User: The target is a lipoprotein, and the binder is a 91-residue minibinder.

Target sequence: MKGKLGIKIASSLVLVFLAGCNPMNAGSERHDTDATTKDGDPVYRKNPHPTQAYRITMTIEDAPGPFEWVSGTAFYEMTNRDACTPIDRPLGMSTKQKEDGIPINFEKVNDTTYEAKIYADGMIDADYYGKGTCHWELTSADVSLKATGKHEETRFQPGLYKDKILKSIPGVTYFWKGRYPSEDIENFPDSGRVSVDQFNYNARDNIFKVTLTADKVVP

Starting binder: SALTITKVGEGGEVKGKSVLITDLYFEGFRSYATIFITDAKSTEAVFPFLRKHADVKSLEIKDGKLKAEFSMRNDRLRELLELLEELEEQQ

Predicted structure:
């Protein structure tokens, strides 16, 4: 292999395997703190009882067709990676993974609207590397939309960043309908545009809109 | 456009005068690639972007040239490509 990270791509299921600390395992005592990656690095732990919930609402307007496949991820970043992880001396920076993600489980409310919950405290702050506590913050809620879910289809990827999550400001993303259901590059990740002005004039009659909003859930 | 994007085998390639991205592929919300930059000014502009936004598996800067194996969010890759196009247009 040409050194591709294909194994790491497939290990997006590693989060599901890491959440395996919840399955009834016949083995002896096992903690999330004991799990390591195949490189011997600690596995970052998900909070089993998060409390800082946000309700995510997604609305799709002028869709070019059905979106039968909807998937999402809440992303978290370490705020202090260089302080809490080993520094690679030749680089002068950490090479340890800064970001982790938790799947978002969307439920369809009606033909145009989906809802889900995400949690600001979804990751556990801990002394993963023995160099001090690593701190996490929620940084985005990101969605992938496909026409049917076939691999070759375009991944329309609207997102909502931390500032808009915390302030309950709608995140609006526009997409060109011409990439639906697919385009020449298989599995193309279309992150869209934030304004209609960013499309060629002739394309502006052929766009659709996805709005993401987060509202804090008060217990 | 100053950059040409092609599909090479099962990976993608982005090519300009002083930049080459190889083995480009997408999984989920992330893009994975190797980047080569041969221009010192472009290396100086791109290194901070990679430091801020990429997960870097390897990185070497030598004689004003950069090589990195990295992953980043798909929207950040788009921003990187826009930066590279601007830098290529200035040459």
């Amino acid at each position: 292999m040409k050194g591709k990270l294909g194994i790491k791509i497939a290990s997006s299921l590693v989060l599901v395997f890491l959440a395996g600390c919840n399955p009834m395992n016949a083995g002896s005592e096992r903690h999330d703190t004991d799990a390591t990656t195949k490189d011997g690095d600690p596995v970052y732990r998900k909070n089993p009882h998060p409390t800082q919930a946000y309700r995510i609402t997604m609305t799709i307007e002028d869709a070019p067709g059905p979106f039968e496949w909807v998937s999402g991820t809440a992303f978290y970043e370490m705020t202090n990676r260089d302080a809490c992880t080993p520094i690679d001396r030749p680089l002068g920076m950490s090479t340890k993974q800064k970001e982790d993600g938790i799947p978002i489980n969307f439920e369809k409310v009606n033909d145009t609207t989906y809802e889900a919950k995400i949690y600001a405290d979804g990751m556990i702050d801990a002394d993963y590397y023995g160099k001090g506590t690593c701190h996490w913050e929620l940084t985005s809620a990101d969605v992938s939309l496909k026409a049917t879910g076939k691999h070759e289809e375009t991944r329309f990827q609207p997102g909502l960043y931390k500032d808009k999550i915390l302030k309950s400001i709608p995140g609006v993303t526009y997409f060109w309908k011409g990439r639906y259901p697919s385009e020449d590059i298989e599995n193309f990740p279309d992150s869209g545009r934030v304004s209609v002005d960013q499309f060629n004039y002739n394309a502006r009659d052929n766009i659709f809109k996805v709005t993401l909003t987060a509202d804090k859930v008060v217990p | 456009s100053a950059l040409t994007i092609t599909k090479v085998g099962e990976g993608g390639e982005v090519k300009g005068k002083s930049v080459l991205i190889t083995d480009l592929y997408f999984e989920g919300f992330r893009s994975y690639a190797t980047i080569f930059i041969t221009d010192a000014k472009s290396t100086e502009a791109v290194f901070p972007f990679l430091r801020k936004h990429a997960d870097v598996k390897s990185l070497e800067i030598k004689d004003g040239k950069l090589k990195a194996e990295f992953s980043m969010r798909n929207d950040r890759l788009r921003e990187l490509l826009e930066l590279l196009e601007e830098l290529e247009e200035q040459q």

What is the site like?

Reply: It spans a set of target strands bearing aromatic and acidic side chains, plus the surrounding loops. All structures and binding outcomes here are computational estimates, and none has been measured. Each trial makes one or more swaps in the best binder so far, the incumbent.

User: Binder Lys57 rests against target Leu5. After swapping lysine 57 to serine, does the binder bind more or less avidly?

Reply: Apparently neither; predicted binding looks unchanged. Ser57 has no steady partner, while binder Val56 now meets target Met93. The lysine seems dispensable.

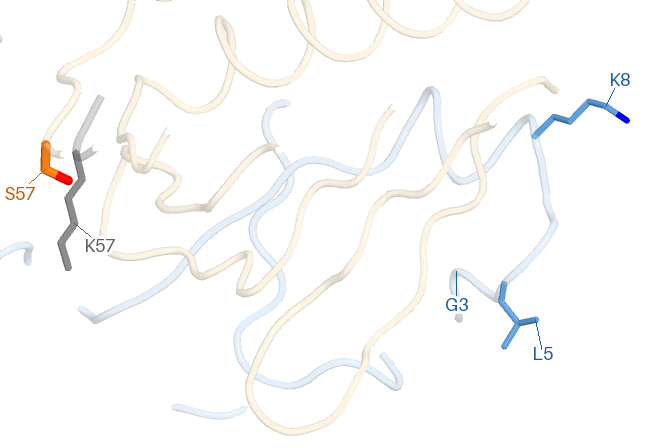
Lysine 57 to serine, old side chain gray and new orange, with target Gly3, Leu5 and Lys8 in blue. Dashes in these pictures mark polar contacts in a single prediction; the description keeps to bonds found in a majority of the models.

User: Binder Phe26 lies against target Pro189. Does phenylalanine 26 to leucine help or hurt?

Reply: It hurts predicted binding. No reliable pose emerges, but a flat aromatic face may suit proline better than a branched chain does.

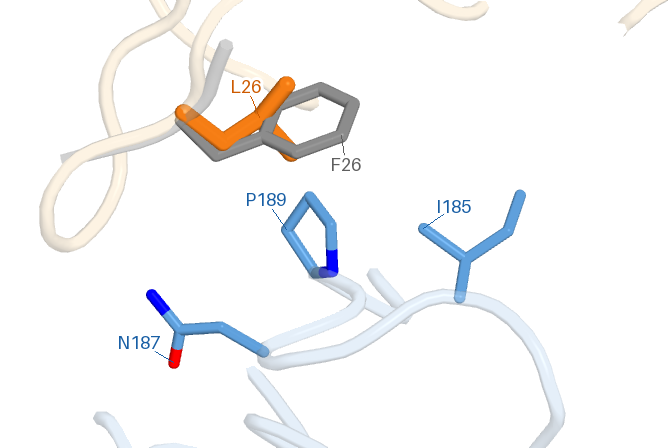
Phenylalanine 26 to leucine, overlaid on the earlier pose, with target Ile185, Asn187 and Pro189.

User: Binder Arg73 forms salt bridges with target Glu99 and Asp142, hydrogen-bonds to Ser140 and touches Phe75. Does arginine 73 to asparagine make a better binder?

Reply: No, it is predicted to be far poorer, and its placement is uncertain. Short, neutral asparagine probably cannot replace those charge pairs.

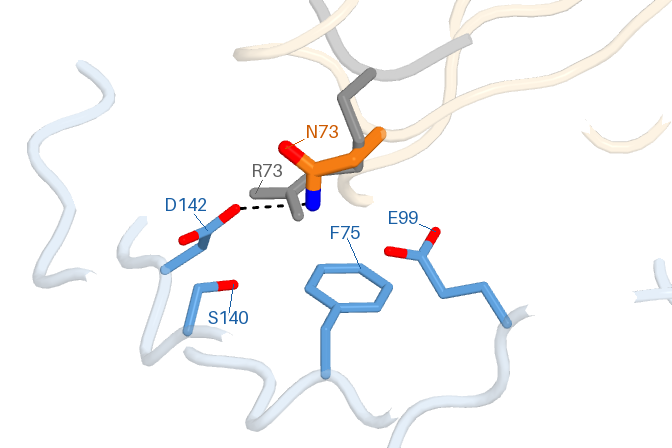
Arginine 73 to asparagine, with target Phe75, Glu99, Ser140 and Asp142.

User: Binder Asp55 grazes target Arg81, Gln97 and Lys98; binder Arg78 hydrogen-bonds to target Ser191, near Arg193. Is aspartate 55 to glutamine plus arginine 78 to glutamine a gain-of-binding variant?

Reply: Yes, it gains predicted binding and becomes the incumbent. Gln55 hydrogen-bonds to the target backbone at Thr95, Lys96 and Lys98, and Gln78 does so at Ser191 and Gly192. These bonds and reduced repulsion from target Arg193 may contribute, but neither swap can be credited alone.

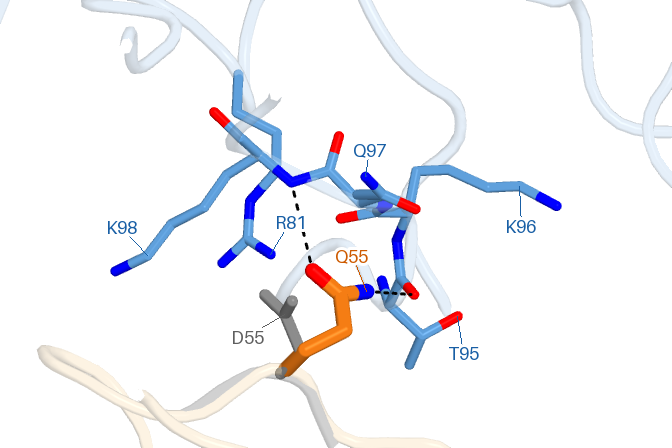
Aspartate 55 to glutamine, with target Arg81 and Thr95 through Lys98.

User: Binder Arg51 contacts target Gly92 and Met93, and binder Arg73 now pairs with target Glu77 and Glu99. Does arginine 51 to lysine plus arginine 73 to asparagine favour binding or disfavour it?

Reply: The pair disfavours it in the prediction. Both new residues only brush the target. Lost salt bridges are a plausible cause, though the swaps are not separated here.

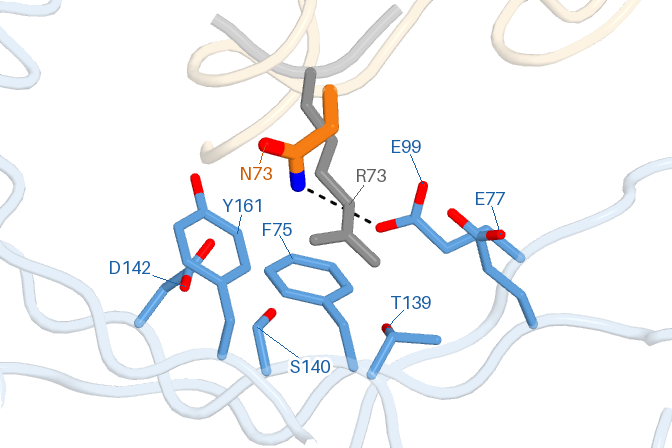
Arginine 73 to asparagine, with target Phe75, Glu77, Glu99 and Asp142.

User: The backbone of binder Lys52 hydrogen-bonds to target Lys98. Is lysine 52 to glutamate neutral for binding?

Reply: Yes, as modelled, so the incumbent stays. The bond survives the charge reversal, presumably because it needs only the backbone.

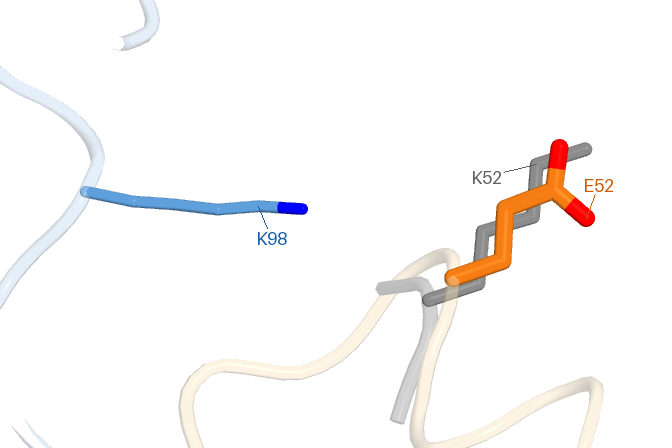
Lysine 52 to glutamate, with target Lys98.

User: Binder Arg73 still bridges to target Glu77 and Glu99. After arginine 73 to asparagine alone, does this incumbent bind more or less avidly?

Reply: Less avidly, the prediction suggests. Asn73 hydrogen-bonds to target Glu99 and binder Arg76 takes over target Glu77, but this apparently compensates incompletely.

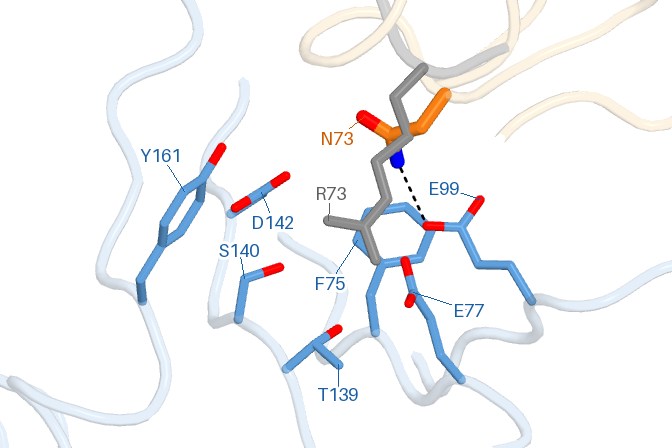
Arginine 73 to asparagine, with target Glu77, Glu99, Thr139 and Ser140.

User: Binder Phe26 touches target Pro189 and now has a backbone hydrogen bond to Asn187. Does phenylalanine 26 to leucine help or hurt here?

Reply: It hurts predicted binding badly. Again the binder cannot be placed with confidence, which suggests the ring helps seat it.

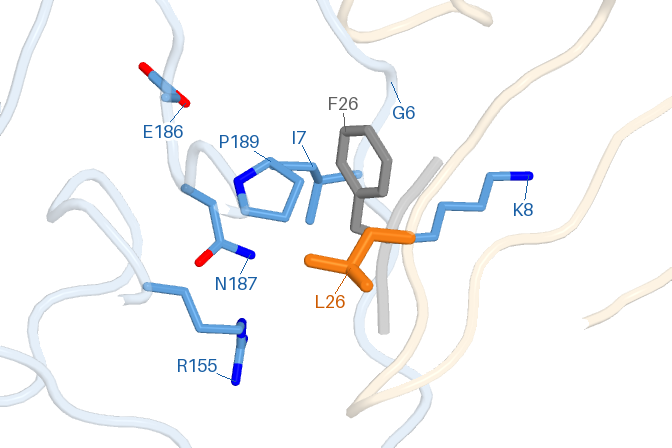
Phenylalanine 26 to leucine, with target Arg155, Asn187 and Pro189.

User: Binder Asp75 hydrogen-bonds to target Tyr161 and, through its backbone, Ser191. Is the aspartate 75 to arginine version better than the incumbent?

Reply: Yes, it is the better predicted binder and is carried forward. Arg75 forms a salt bridge with target Asp142 and lies against Tyr161. A long, positive side chain probably suits this acidic neighbourhood better than another acid.

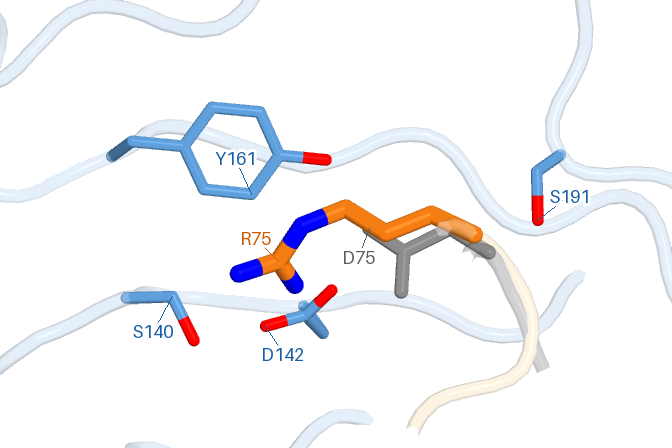
Aspartate 75 to arginine, with target Ser140, Asp142, Tyr161 and Ser191.

User: Binder Gly12 has no lasting target contact. Should glycine 12 to alanine count as a gain-of-binding variant?

Reply: Yes, computed binding improves, and the swap is kept. Ala12 merely grazes target Ile185, but the pose shifts: binder Lys7 engages target Asp184, and binder Arg73 pairs with target Glu77. The benefit may be indirect, with alanine stiffening its strand.

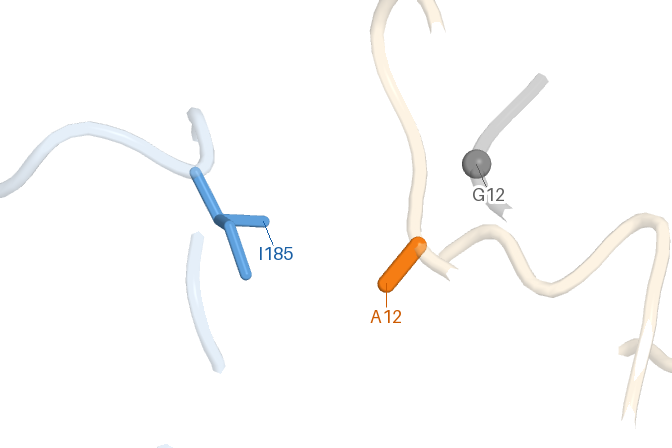
Glycine 12 to alanine, with target Ile185.

User: Binder Phe26 contacts target Asn187 and Pro189; binder Arg30 pairs with target Glu99. Does phenylalanine 26 to tyrosine plus arginine 30 to lysine favour binding or disfavour it?

Reply: Neither, by the prediction, so the incumbent stands. Tyr26 loses the bond to target Asn187 but still covers Pro189, and Lys30 keeps the salt bridge. Retaining ring and charge seems sufficient.

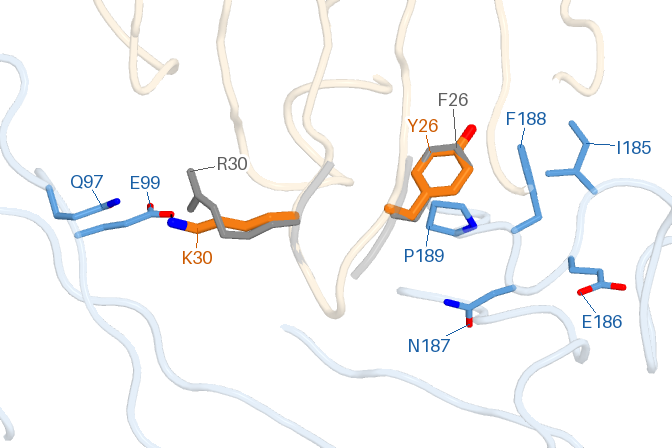
Phenylalanine 26 to tyrosine and arginine 30 to lysine, with target Glu99, Asn187 and Pro189.

User: Binder Arg75 pairs with target Asp142 and lies along Gly159, Tyr161 and Ser191. Is arginine 75 to alanine neutral?

Reply: No, it is predicted to be detrimental. Ala75 scarcely reaches the target, and binder Phe29 and Arg51 also lose contacts. Arginine's length and charge are probably both missed.

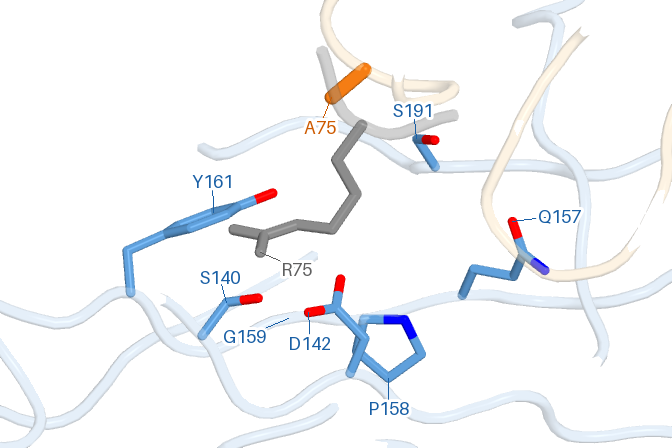
Arginine 75 to alanine, with target Asp142, Gly159, Tyr161 and Ser191.

User: Binder Phe26 still meets target Asn187 and Pro189. After phenylalanine 26 to leucine, does the current incumbent bind more or less avidly?

Reply: Far less avidly, as modelled. Leu26 still touches target Pro189, but the pose moves and binder Lys7 leaves target Asp184. Hydrophobic contact alone seems a poor substitute for a ring.

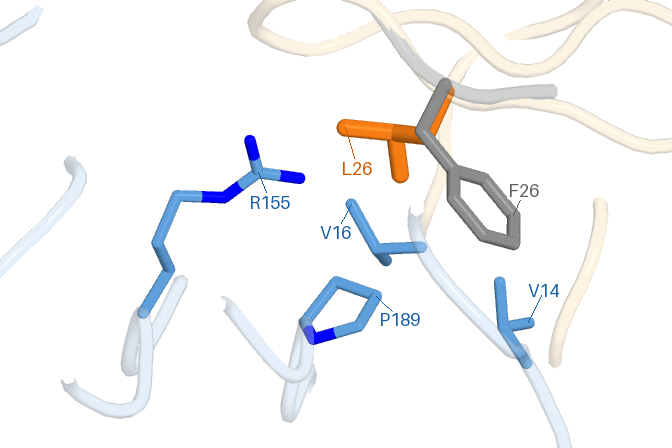
Phenylalanine 26 to leucine, the old binder overlaid on the new pose, with target Arg155 and Pro189.

User: Binder Arg73 contacts target Phe75, Glu77, Glu99 and Ser140. Does arginine 73 to alanine help or hurt?

Reply: It hurts computed binding. Ala73 only skims target Glu99. Binder Arg76 picks up target Glu77, apparently without making up for the lost network.

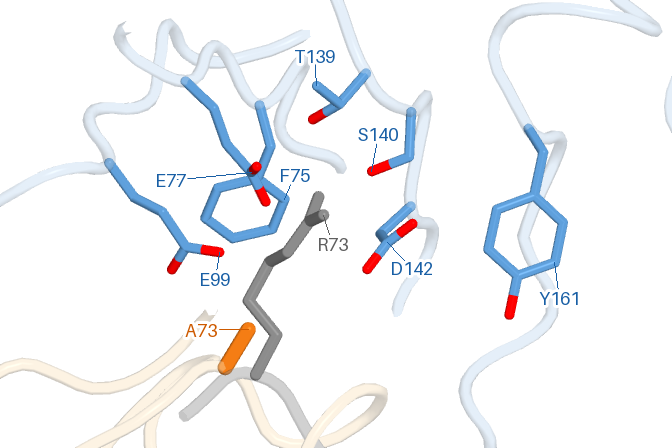
Arginine 73 to alanine, with target Phe75, Glu77, Glu99 and Ser140.

User: Binder Ala54, in a loop, brushes target Lys98, while binder Arg75 bridges to target Asp142. Does alanine 54 to tryptophan plus arginine 75 to isoleucine give a better binder?

Reply: No, a poorer one is predicted. Trp54 hardly meets target Arg81, and Ile75 rests on target Ser191 without a salt bridge. That loss may matter, though tryptophan could share the blame.

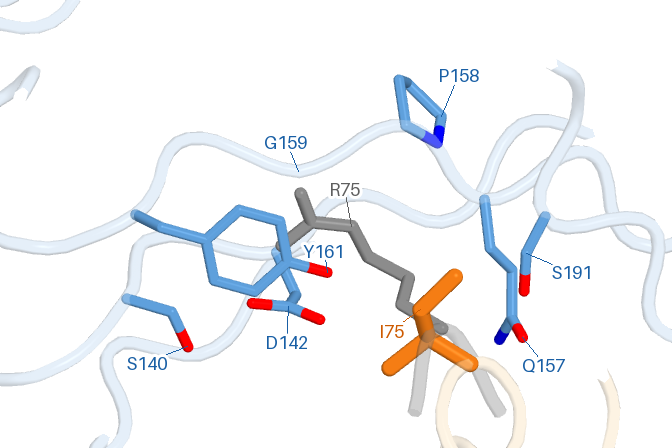
Arginine 75 to isoleucine, with target Asp142, Tyr161 and Ser191.

User: Binder Tyr32, on a strand, has no consistent target contact in the incumbent. Is tyrosine 32 to phenylalanine a gain-of-binding variant?

Reply: No, the predicted effect is neutral, and tyrosine stays. Phe32 finds no steady partner either, so the hydroxyl seems unimportant here.

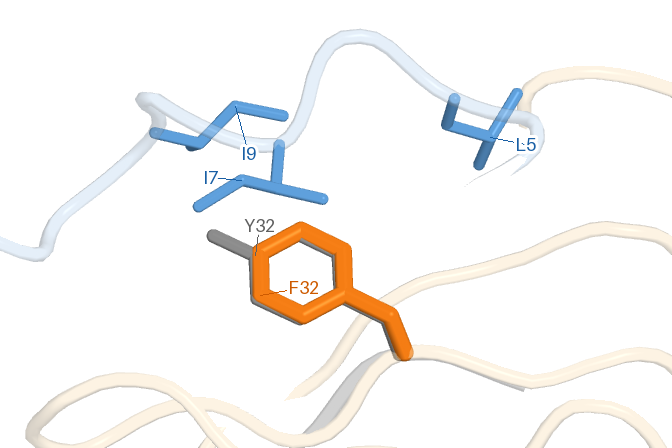
Tyrosine 32 to phenylalanine, with target Leu5, Ile7 and Ile9.

User: Binder Arg73 lies against target Phe75 while pairing with Glu77 and Glu99. Does arginine 73 to tryptophan favour binding or disfavour it?

Reply: It strongly disfavours predicted binding. Trp73 presses against target Phe75, Glu99 and Asp100 and hydrogen-bonds to Glu99, but bulk apparently cannot replace positive charge.

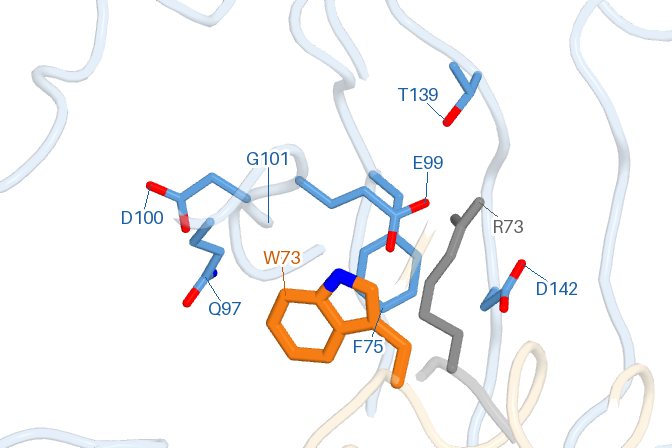
Arginine 73 to tryptophan, with target Phe75, Glu99 and Asp100.

User: Which design is best overall?

Reply: The one combining glycine 12 to alanine, aspartate 55 to glutamine, aspartate 75 to arginine and arginine 78 to glutamine. It has a confidently modelled interface and is predicted to bind far better than the start.

Final binder: SALTITKVGEGAEVKGKSVLITDLYFEGFRSYATIFITDAKSTEAVFPFLRKHAQVKSLEIKDGKLKAEFSMRNRRLQELLELLEELEEQQ

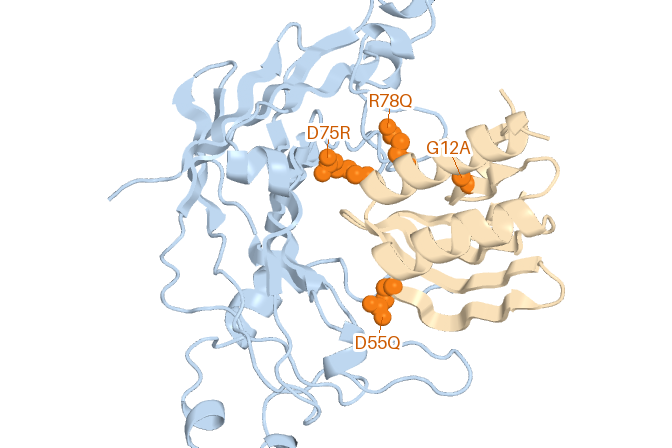
The whole final complex, target pale blue and binder pale orange, with side chains that differ from the start as orange spheres.

User: What does this target want from a binder?

Reply: The predictions favour arginine at binder strand position 73 and helix position 75, facing target Glu77, Glu99 and Asp142, and an aromatic ring at binder position 26 against target Pro189. They also favour alanine over glycine at binder position 12 and, taken together, glutamines at 55 and 78 that bond to target loop backbones. Binder Phe29 nestles against the target strands around Phe75 and Val143, though no trial tests it.

In the binder, the predictions argue against leucine at 26, against asparagine, alanine or tryptophan at 73, and against aspartate or alanine at 75.